# Reading the interface of a minibinder and a helix-turn-helix protein

The target, a helix-turn-helix protein from Propionispira, possibly one domain of it: MLFFIWEGDILDILNTRFKNIREKLHLSQKDLGNELGLSNSGISNIEKGIRSVTDKHIKLLSAVFNVNETWLRTGIGEMFIEPDDSAIEQLAKTYNLDKFDQQLLLTYLELPKSDRAILKKYILNLSAKISAPTSSTD

The starting design, a minibinder of 73 residues: SDEEYIKEAREKAKEVFKQAKEQLTPRNYELFVETFEQAARELKASGTMNEKALPGILYFLAYILFKVALAAQ

The site is a mostly helical stretch near the target's C-terminus, where hydrophobic residues such as Phe100, Leu104, Leu119, Tyr122 and Ile130 lie among charged ones such as Asp115 and Lys121. The binder meets it with helix 2, helix 3 and the loop between them. Below, residues numbered 99 or higher are the target's, and all others are the binder's.

All structures and binding outcomes here come from computation, and none from experiment. Each variant is compared with its parent, the best design up to that point.

## Helix 3 and the target's hydrophobic face

What happens when helix 3 receives I57D, Y63L and V68P together? Predicted binding is about unchanged, and the starting design remains the parent. Ile57 lies against Thr107 and Leu111, whereas Asp57 only grazes Thr107. Leu63 keeps Leu104 but loses Phe100, and Pro68 trades Ser127 for Ile123. Removing hydrophobic surface and putting proline in a helix would usually be costly; new contacts from Phe32 and Ala69 to Leu126 may compensate.

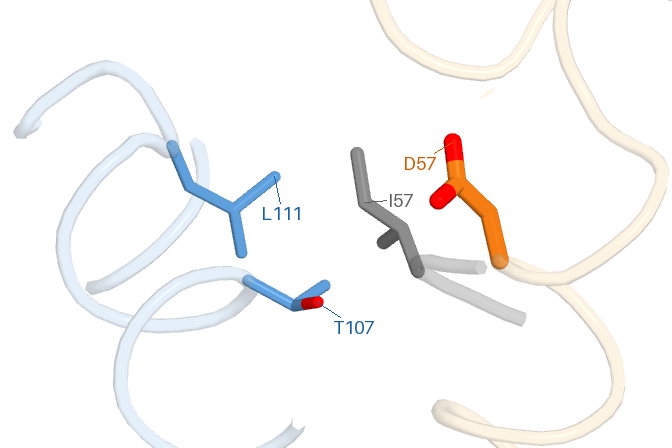
I57D beside Thr107 and Leu111, with the old side chain in gray, the new one in orange and the target's residues in blue. These views use one predicted model apiece and draw its polar contacts as dashes; only those that persist from model to model count as bonds in the text.

How does the same helix respond to F60L, Y63W and L65K? The variant is predicted to bind far worse, and it cannot be placed reliably on the target. In the parent, Phe60 touches Leu104, Tyr108 and Leu119, Tyr63 touches Phe100 and Leu104, and Leu65 touches Ile123 and Leu126. A lysine charge among those last nonpolar neighbors is a plausible cause, but either aromatic replacement could contribute.

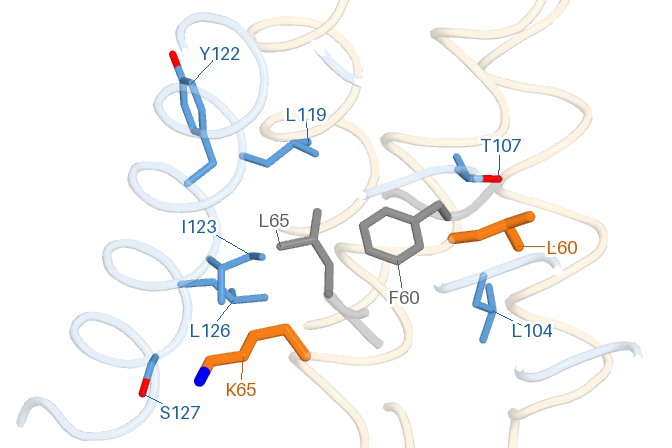
L65K and F60L, laid onto the parent's pose, with Leu104, Leu119, Ile123 and Leu126 among the target residues drawn.

## Helix 2 and the connecting loop

What do R27Q, A39F and E42Q do in helix 2? Computed binding goes down. Gln27 gives up the arginine's hydrogen bond to the Lys129 backbone. Gln42 still hydrogen-bonds to Tyr122 but, being neutral, cannot keep the salt bridge with Lys121. Phe39 reaches beyond Tyr122 to Ile118 and Leu119, while Thr35 loses Leu126, Leu43 loses Ile118 and Ser46 loses its hydrogen bond to Asp115. Crowding, lost polar bonds or both could be responsible.

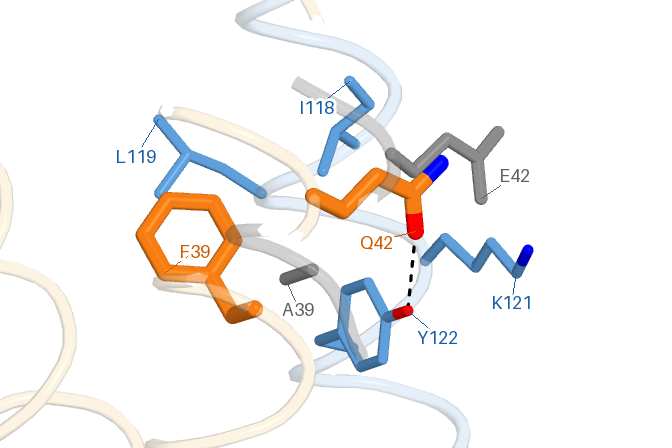
E42Q and A39F with the target's Ile118, Leu119, Lys121 and Tyr122.

What if the mutations are R10K, A39M and T48S? The modelled interaction stays about as strong, so the parent is kept. Position 10, in helix 1, makes no lasting contact with either side chain. Met39 adds Leu119 to the alanine's contact with Tyr122, and its flexible chain may help it fit. In the loop, Ser48 preserves the hydroxyl group and the hydrogen bond to Asp115, and also touches Pro112.

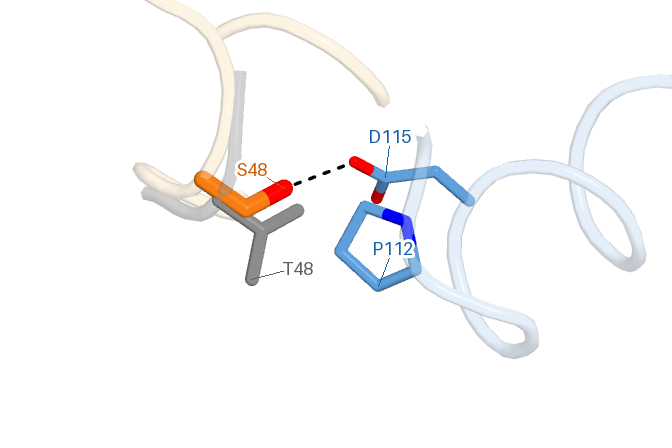
T48S near Pro112 and Asp115, with the parent laid onto the variant's pose.

Does L31M, in helix 2, make a difference? Predicted binding is essentially the same. Methionine rests against Lys129 and Ile130 just as leucine does, as might be expected of two nonpolar side chains of similar size.

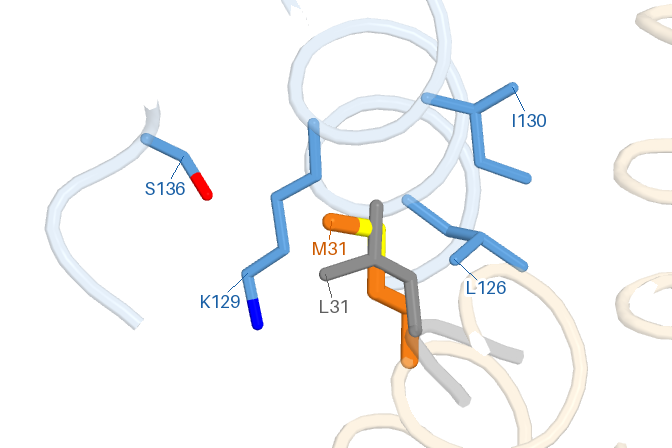
L31M with the target's Leu126, Lys129, Ile130 and Ser136.

What follows from combining A39T, L43E and M49F? Computed binding falls sharply, leaving no trustworthy arrangement of the complex. In the parent, Ala39 touches Tyr122, Leu43 touches Asp115 and Ile118, and Met49 touches Leu111 and Asp115. Glu43 would replace a hydrophobic contact with a negative charge beside an aspartate, which suggests repulsion. The branched Thr39 and rigid Phe49 might also fit poorly.

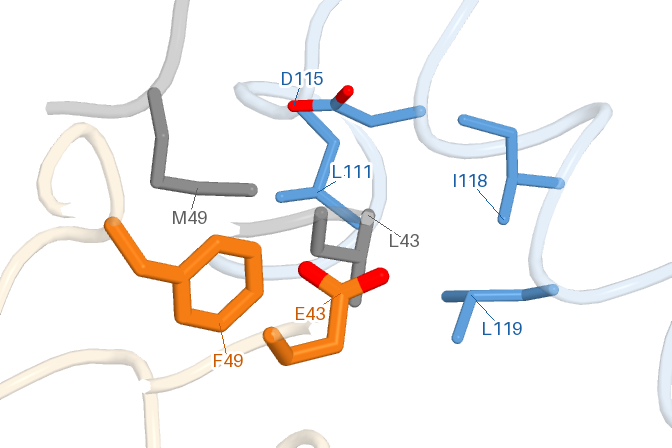
L43E and M49F with the target's Leu111, Asp115, Ile118 and Leu119.

How does a variant with T35D, M49N and F60H fare? It is predicted to bind much worse, and its position on the target is uncertain. Each mutation makes a contact residue more polar: Thr35 lies against Tyr122 and Leu126, Met49 against Leu111, and Phe60 against Leu104, Tyr108 and Leu119. Burying polar groups on such surfaces probably costs them their water without supplying new partners, though the blame cannot be divided.

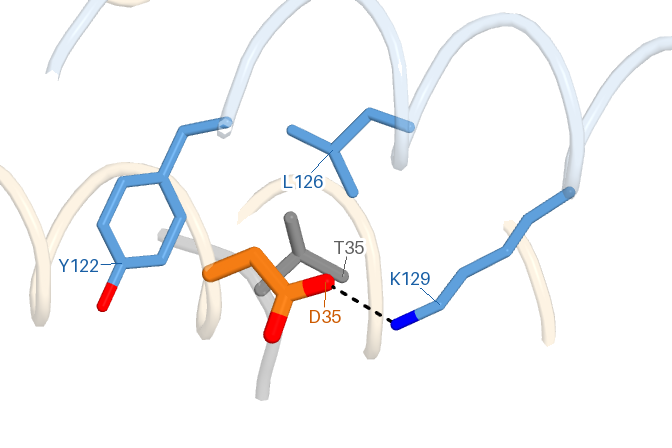
T35D with the target's Tyr122, Leu126 and Lys129.

## The surface from Phe100 to Ile123

What is the effect of L61F alone, in helix 3? Predicted binding is improved, and this variant becomes the parent. Leu61 reaches only Leu119, while the phenylalanine ring spans Leu119, Tyr122 and Ile123, apparently filling hydrophobic space that leucine leaves open. Tyr5 in helix 1 also gains contacts with Phe100, Gln103 and Leu104. Those appear in both earlier variants carrying A39F or A39M, without a net benefit, so the ring is the likelier explanation.

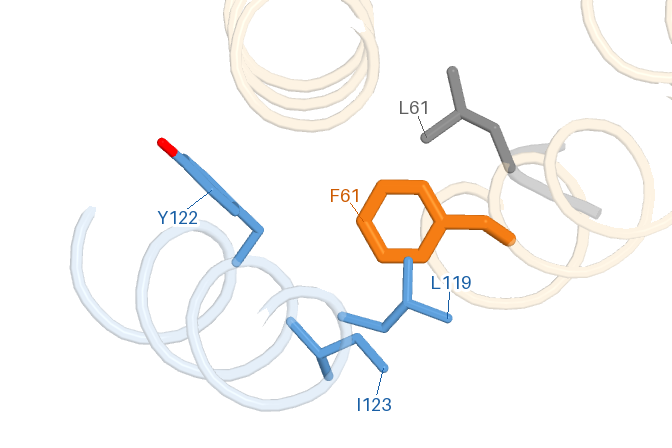
L61F with the target's Leu119, Tyr122 and Ile123.

With Phe61 in place, what do S46R, P55S and G56L do? The modelled interaction gets stronger, and all three are carried into the new parent. Ser46 hydrogen-bonds to Asp115; Arg46 instead forms a salt bridge with it, hydrogen-bonds to Ser114 and leans on Ile118. Gly56 hardly reaches Leu104, whereas Leu56 covers Phe100, Gln103 and Thr107, and Ile57 now meets Leu119. Position 55 stays clear of the target. Replacing proline and glycine may also steady helix 3, but this variant cannot separate these effects.

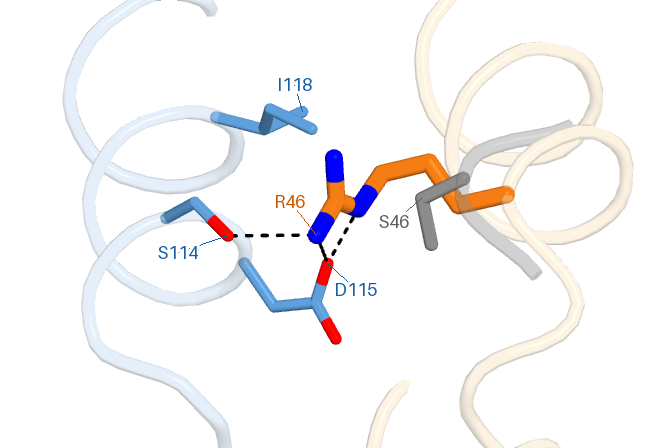
S46R with the target's Ser114, Asp115 and Ile118.

## The edge near Ser127 and Ile130

What comes of N28Y, early in helix 2? Computed binding holds roughly level, and the parent stays. Tyrosine touches Ile130, as asparagine does, and finds no further partner. Meanwhile Leu31 loses Ile130 and Val68 loses Ser127, so the larger ring seems to bring no net gain in packing.

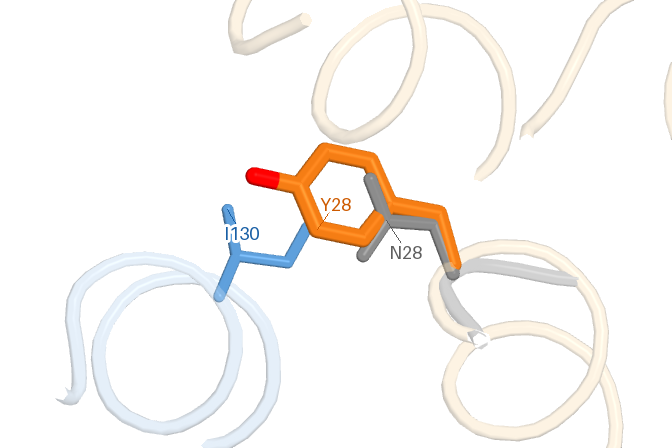
N28Y beside Ile130, with the parent laid onto the variant's pose.

How does V68T, in helix 3, compare? The variant is predicted to bind about as well as the parent. Threonine has nearly the shape of valine, keeps the contact with Ser127 and adds Ile123, while Leu31 slips off Ile130. This position appears to accept a hydroxyl group without profiting from it.

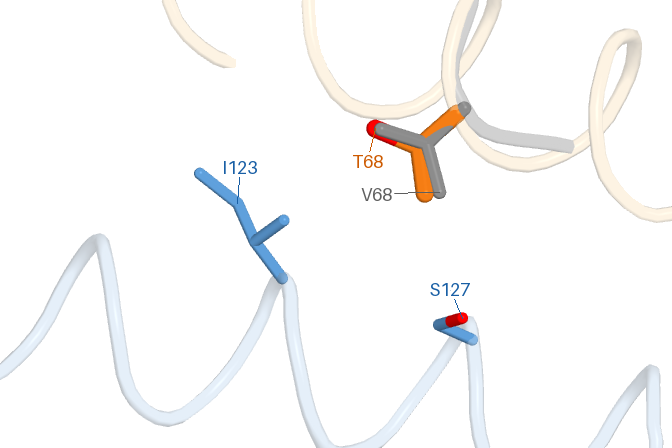
V68T near Ile123 and Ser127, with the parent laid onto the variant's pose.

Does A71K, near the end of helix 3, matter? Predicted binding is about unchanged. Neither alanine nor lysine makes a persistent contact with the target, so the added charge presumably stays in solvent.

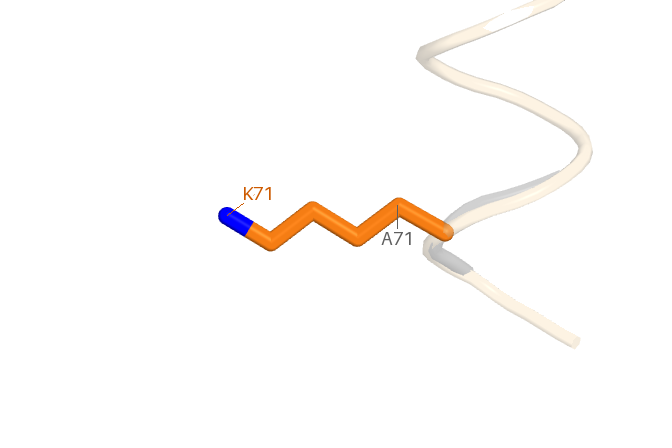
A71K, with the parent laid onto the variant's pose and no target residue near enough to draw.

## Helix 2 and its partners in helix 3

What happens with R46A, at the end of helix 2? The modelled interaction is about as strong as before, and the parent retains Arg46. Alanine only brushes Asp115, giving up the salt bridge, the hydrogen bond to Ser114 and the contact with Ile118. Exposed polar bonds compete with water and can be worth less than they look. This suggests that the earlier gain owes more to G56L, P55S or both than to S46R.

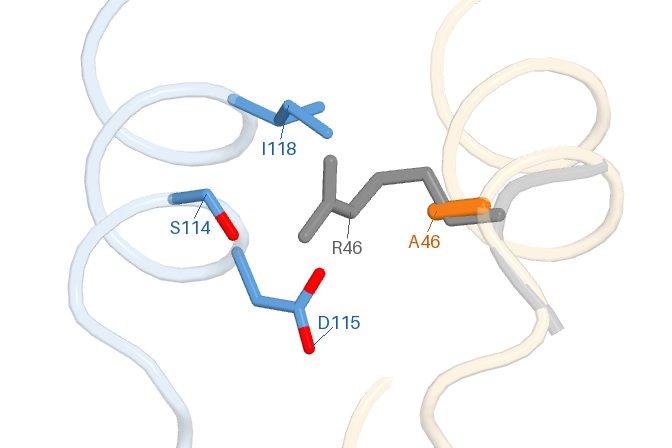
R46A with the target's Ser114, Asp115 and Ile118.

What does A39I do by itself? Computed binding goes down. Isoleucine adds Leu119 to the contact with Tyr122, but Thr35 loses Leu126, and Leu43 loses Asp115 and Ile118. Similar losses accompany Phe39, whereas the variant with flexible Met39, made from the starting design, holds level. A stiff or branched side chain here may wedge helix 2 away from the target.

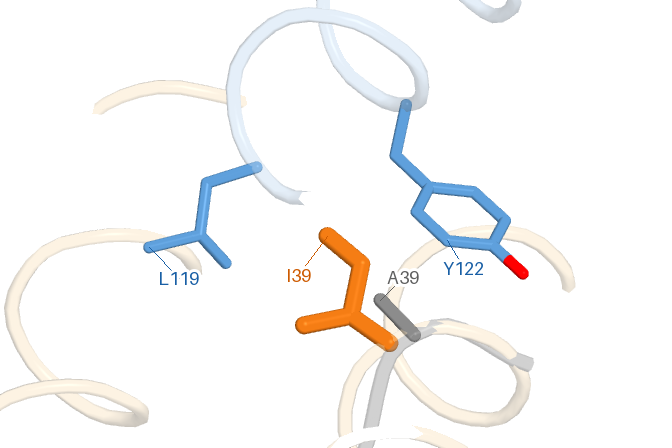
A39I near Leu119 and Tyr122, with the parent laid onto the variant's pose.

What is the result of L31A, I57L and A72S together? Predicted binding is reduced. Ala31 keeps Lys129 but loses Ile130, which Ser72 now touches more fully than Ala72 does. Leu57 retains Leu111 and Leu119 but lacks the isoleucine's contacts with Thr107 and Tyr108. Thinner hydrophobic packing could explain the decline. Still, the Asp57 variant of the starting design holds level, so a strict need for isoleucine does not follow.

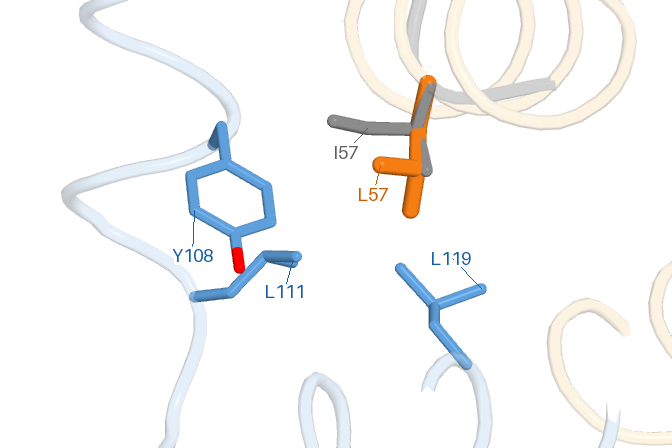
I57L near Tyr108, Leu111 and Leu119, with the parent laid onto the variant's pose.

How do R46Y, L56K and Y59W play out? The modelled interaction gets much weaker. Tyr46 makes none of the arginine's contacts, and Lys56 abandons Phe100, Gln103 and Thr107. Trp59 touches Phe100 and Leu104 as Tyr59 does, while Ile57 loses Leu119 and Phe61 loses Tyr122. Since alanine is tolerated at position 46, the missing salt bridge is an unlikely cause. Replacing Leu56 with a charge is a better suspect, though either new ring could also disturb the fit.

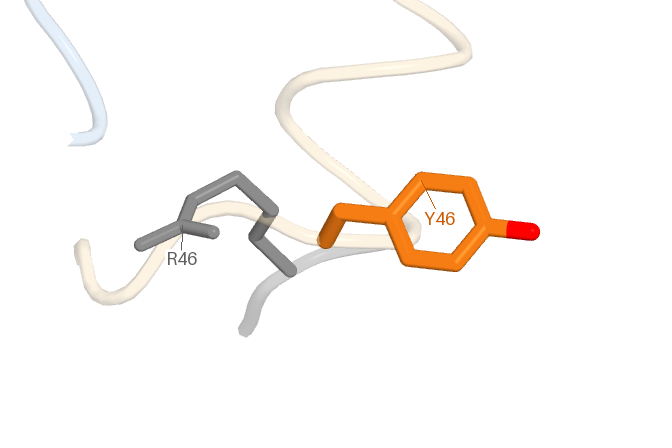
R46Y, with the parent laid onto the variant's pose and no target residue near enough to draw.

What about Q38M, in the middle of helix 2? Computed binding is much the same. Both side chains lie against Tyr122, and making that contact less polar brings no evident advantage.

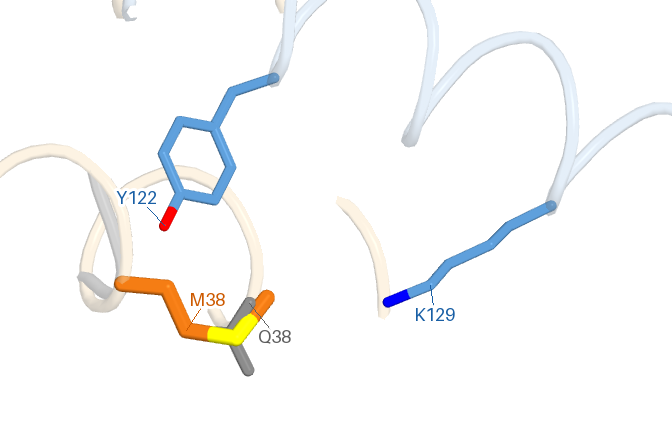
Q38M near Tyr122 and Lys129, with the parent laid onto the variant's pose.

What does L31N do in the same helix? The variant is predicted to bind about as well as the parent, which is kept. Asn31 touches Lys129 but not Ile130, while Phe32 gains Leu126 and Val68 gains Ile123. With methionine also tolerated, position 31 looks permissive. Losing its Ile130 contact is therefore unlikely, alone, to explain the decline of the variant containing L31A.

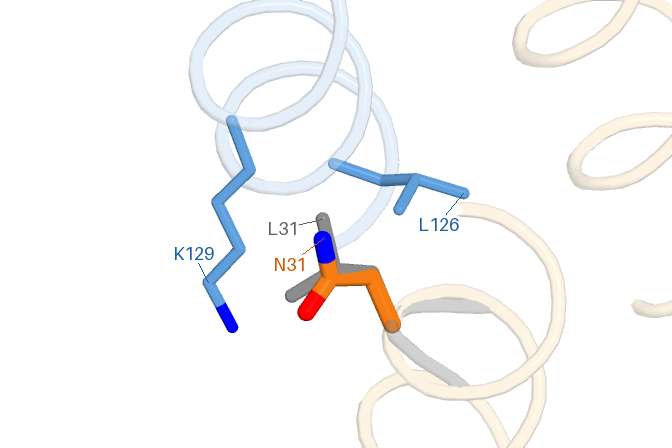
L31N near Leu126 and Lys129, with the parent laid onto the variant's pose.

## The whole interface

The best design carries S46R, P55S, G56L and L61F. It is predicted to bind far better than the starting design, and its interface is modelled with confidence.

Its sequence: SDEEYIKEAREKAKEVFKQAKEQLTPRNYELFVETFEQAARELKARGTMNEKALSLILYFFAYILFKVALAAQ

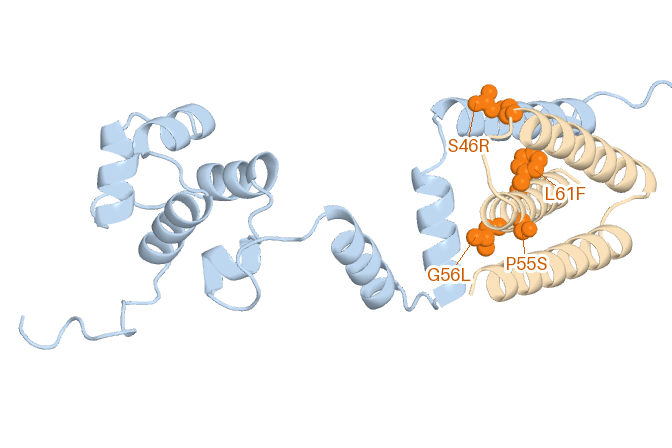
The final complex, with the target in pale blue, the binder in pale orange and the side chains that differ from the start as orange spheres.

The predictions favor a broad hydrophobic face on helix 3. The clearest preference is for phenylalanine over leucine at position 61, against Leu119, Tyr122 and Ile123. Leu56 and Ile57 cover the target from Phe100 to Leu111, Tyr59 and Phe60 meet Leu104, and Ile64 and Leu65 meet Ile123. Evidence for nonpolar side chains at 56, 60 and 65 comes only from combined mutations.

On helix 2 and the loop, the predictions favor keeping alanine at 39 and a nonpolar residue at 43. The best design also retains Glu42 paired with Lys121 and Tyr122, Arg27 bonded to the Lys129 backbone, and a hydroxyl at 48 for Asp115, though none is tested alone. Positions 28, 31, 38, 46, 68 and 71 each accept a single substitution with little predicted change.

The changes to avoid, by these predictions, are stiff or branched bulk at 39 and, more tentatively, a negative charge at 43 beside Asp115 or charged and polar groups at 35, 56, 60 and 65, where the target's surface is largely nonpolar.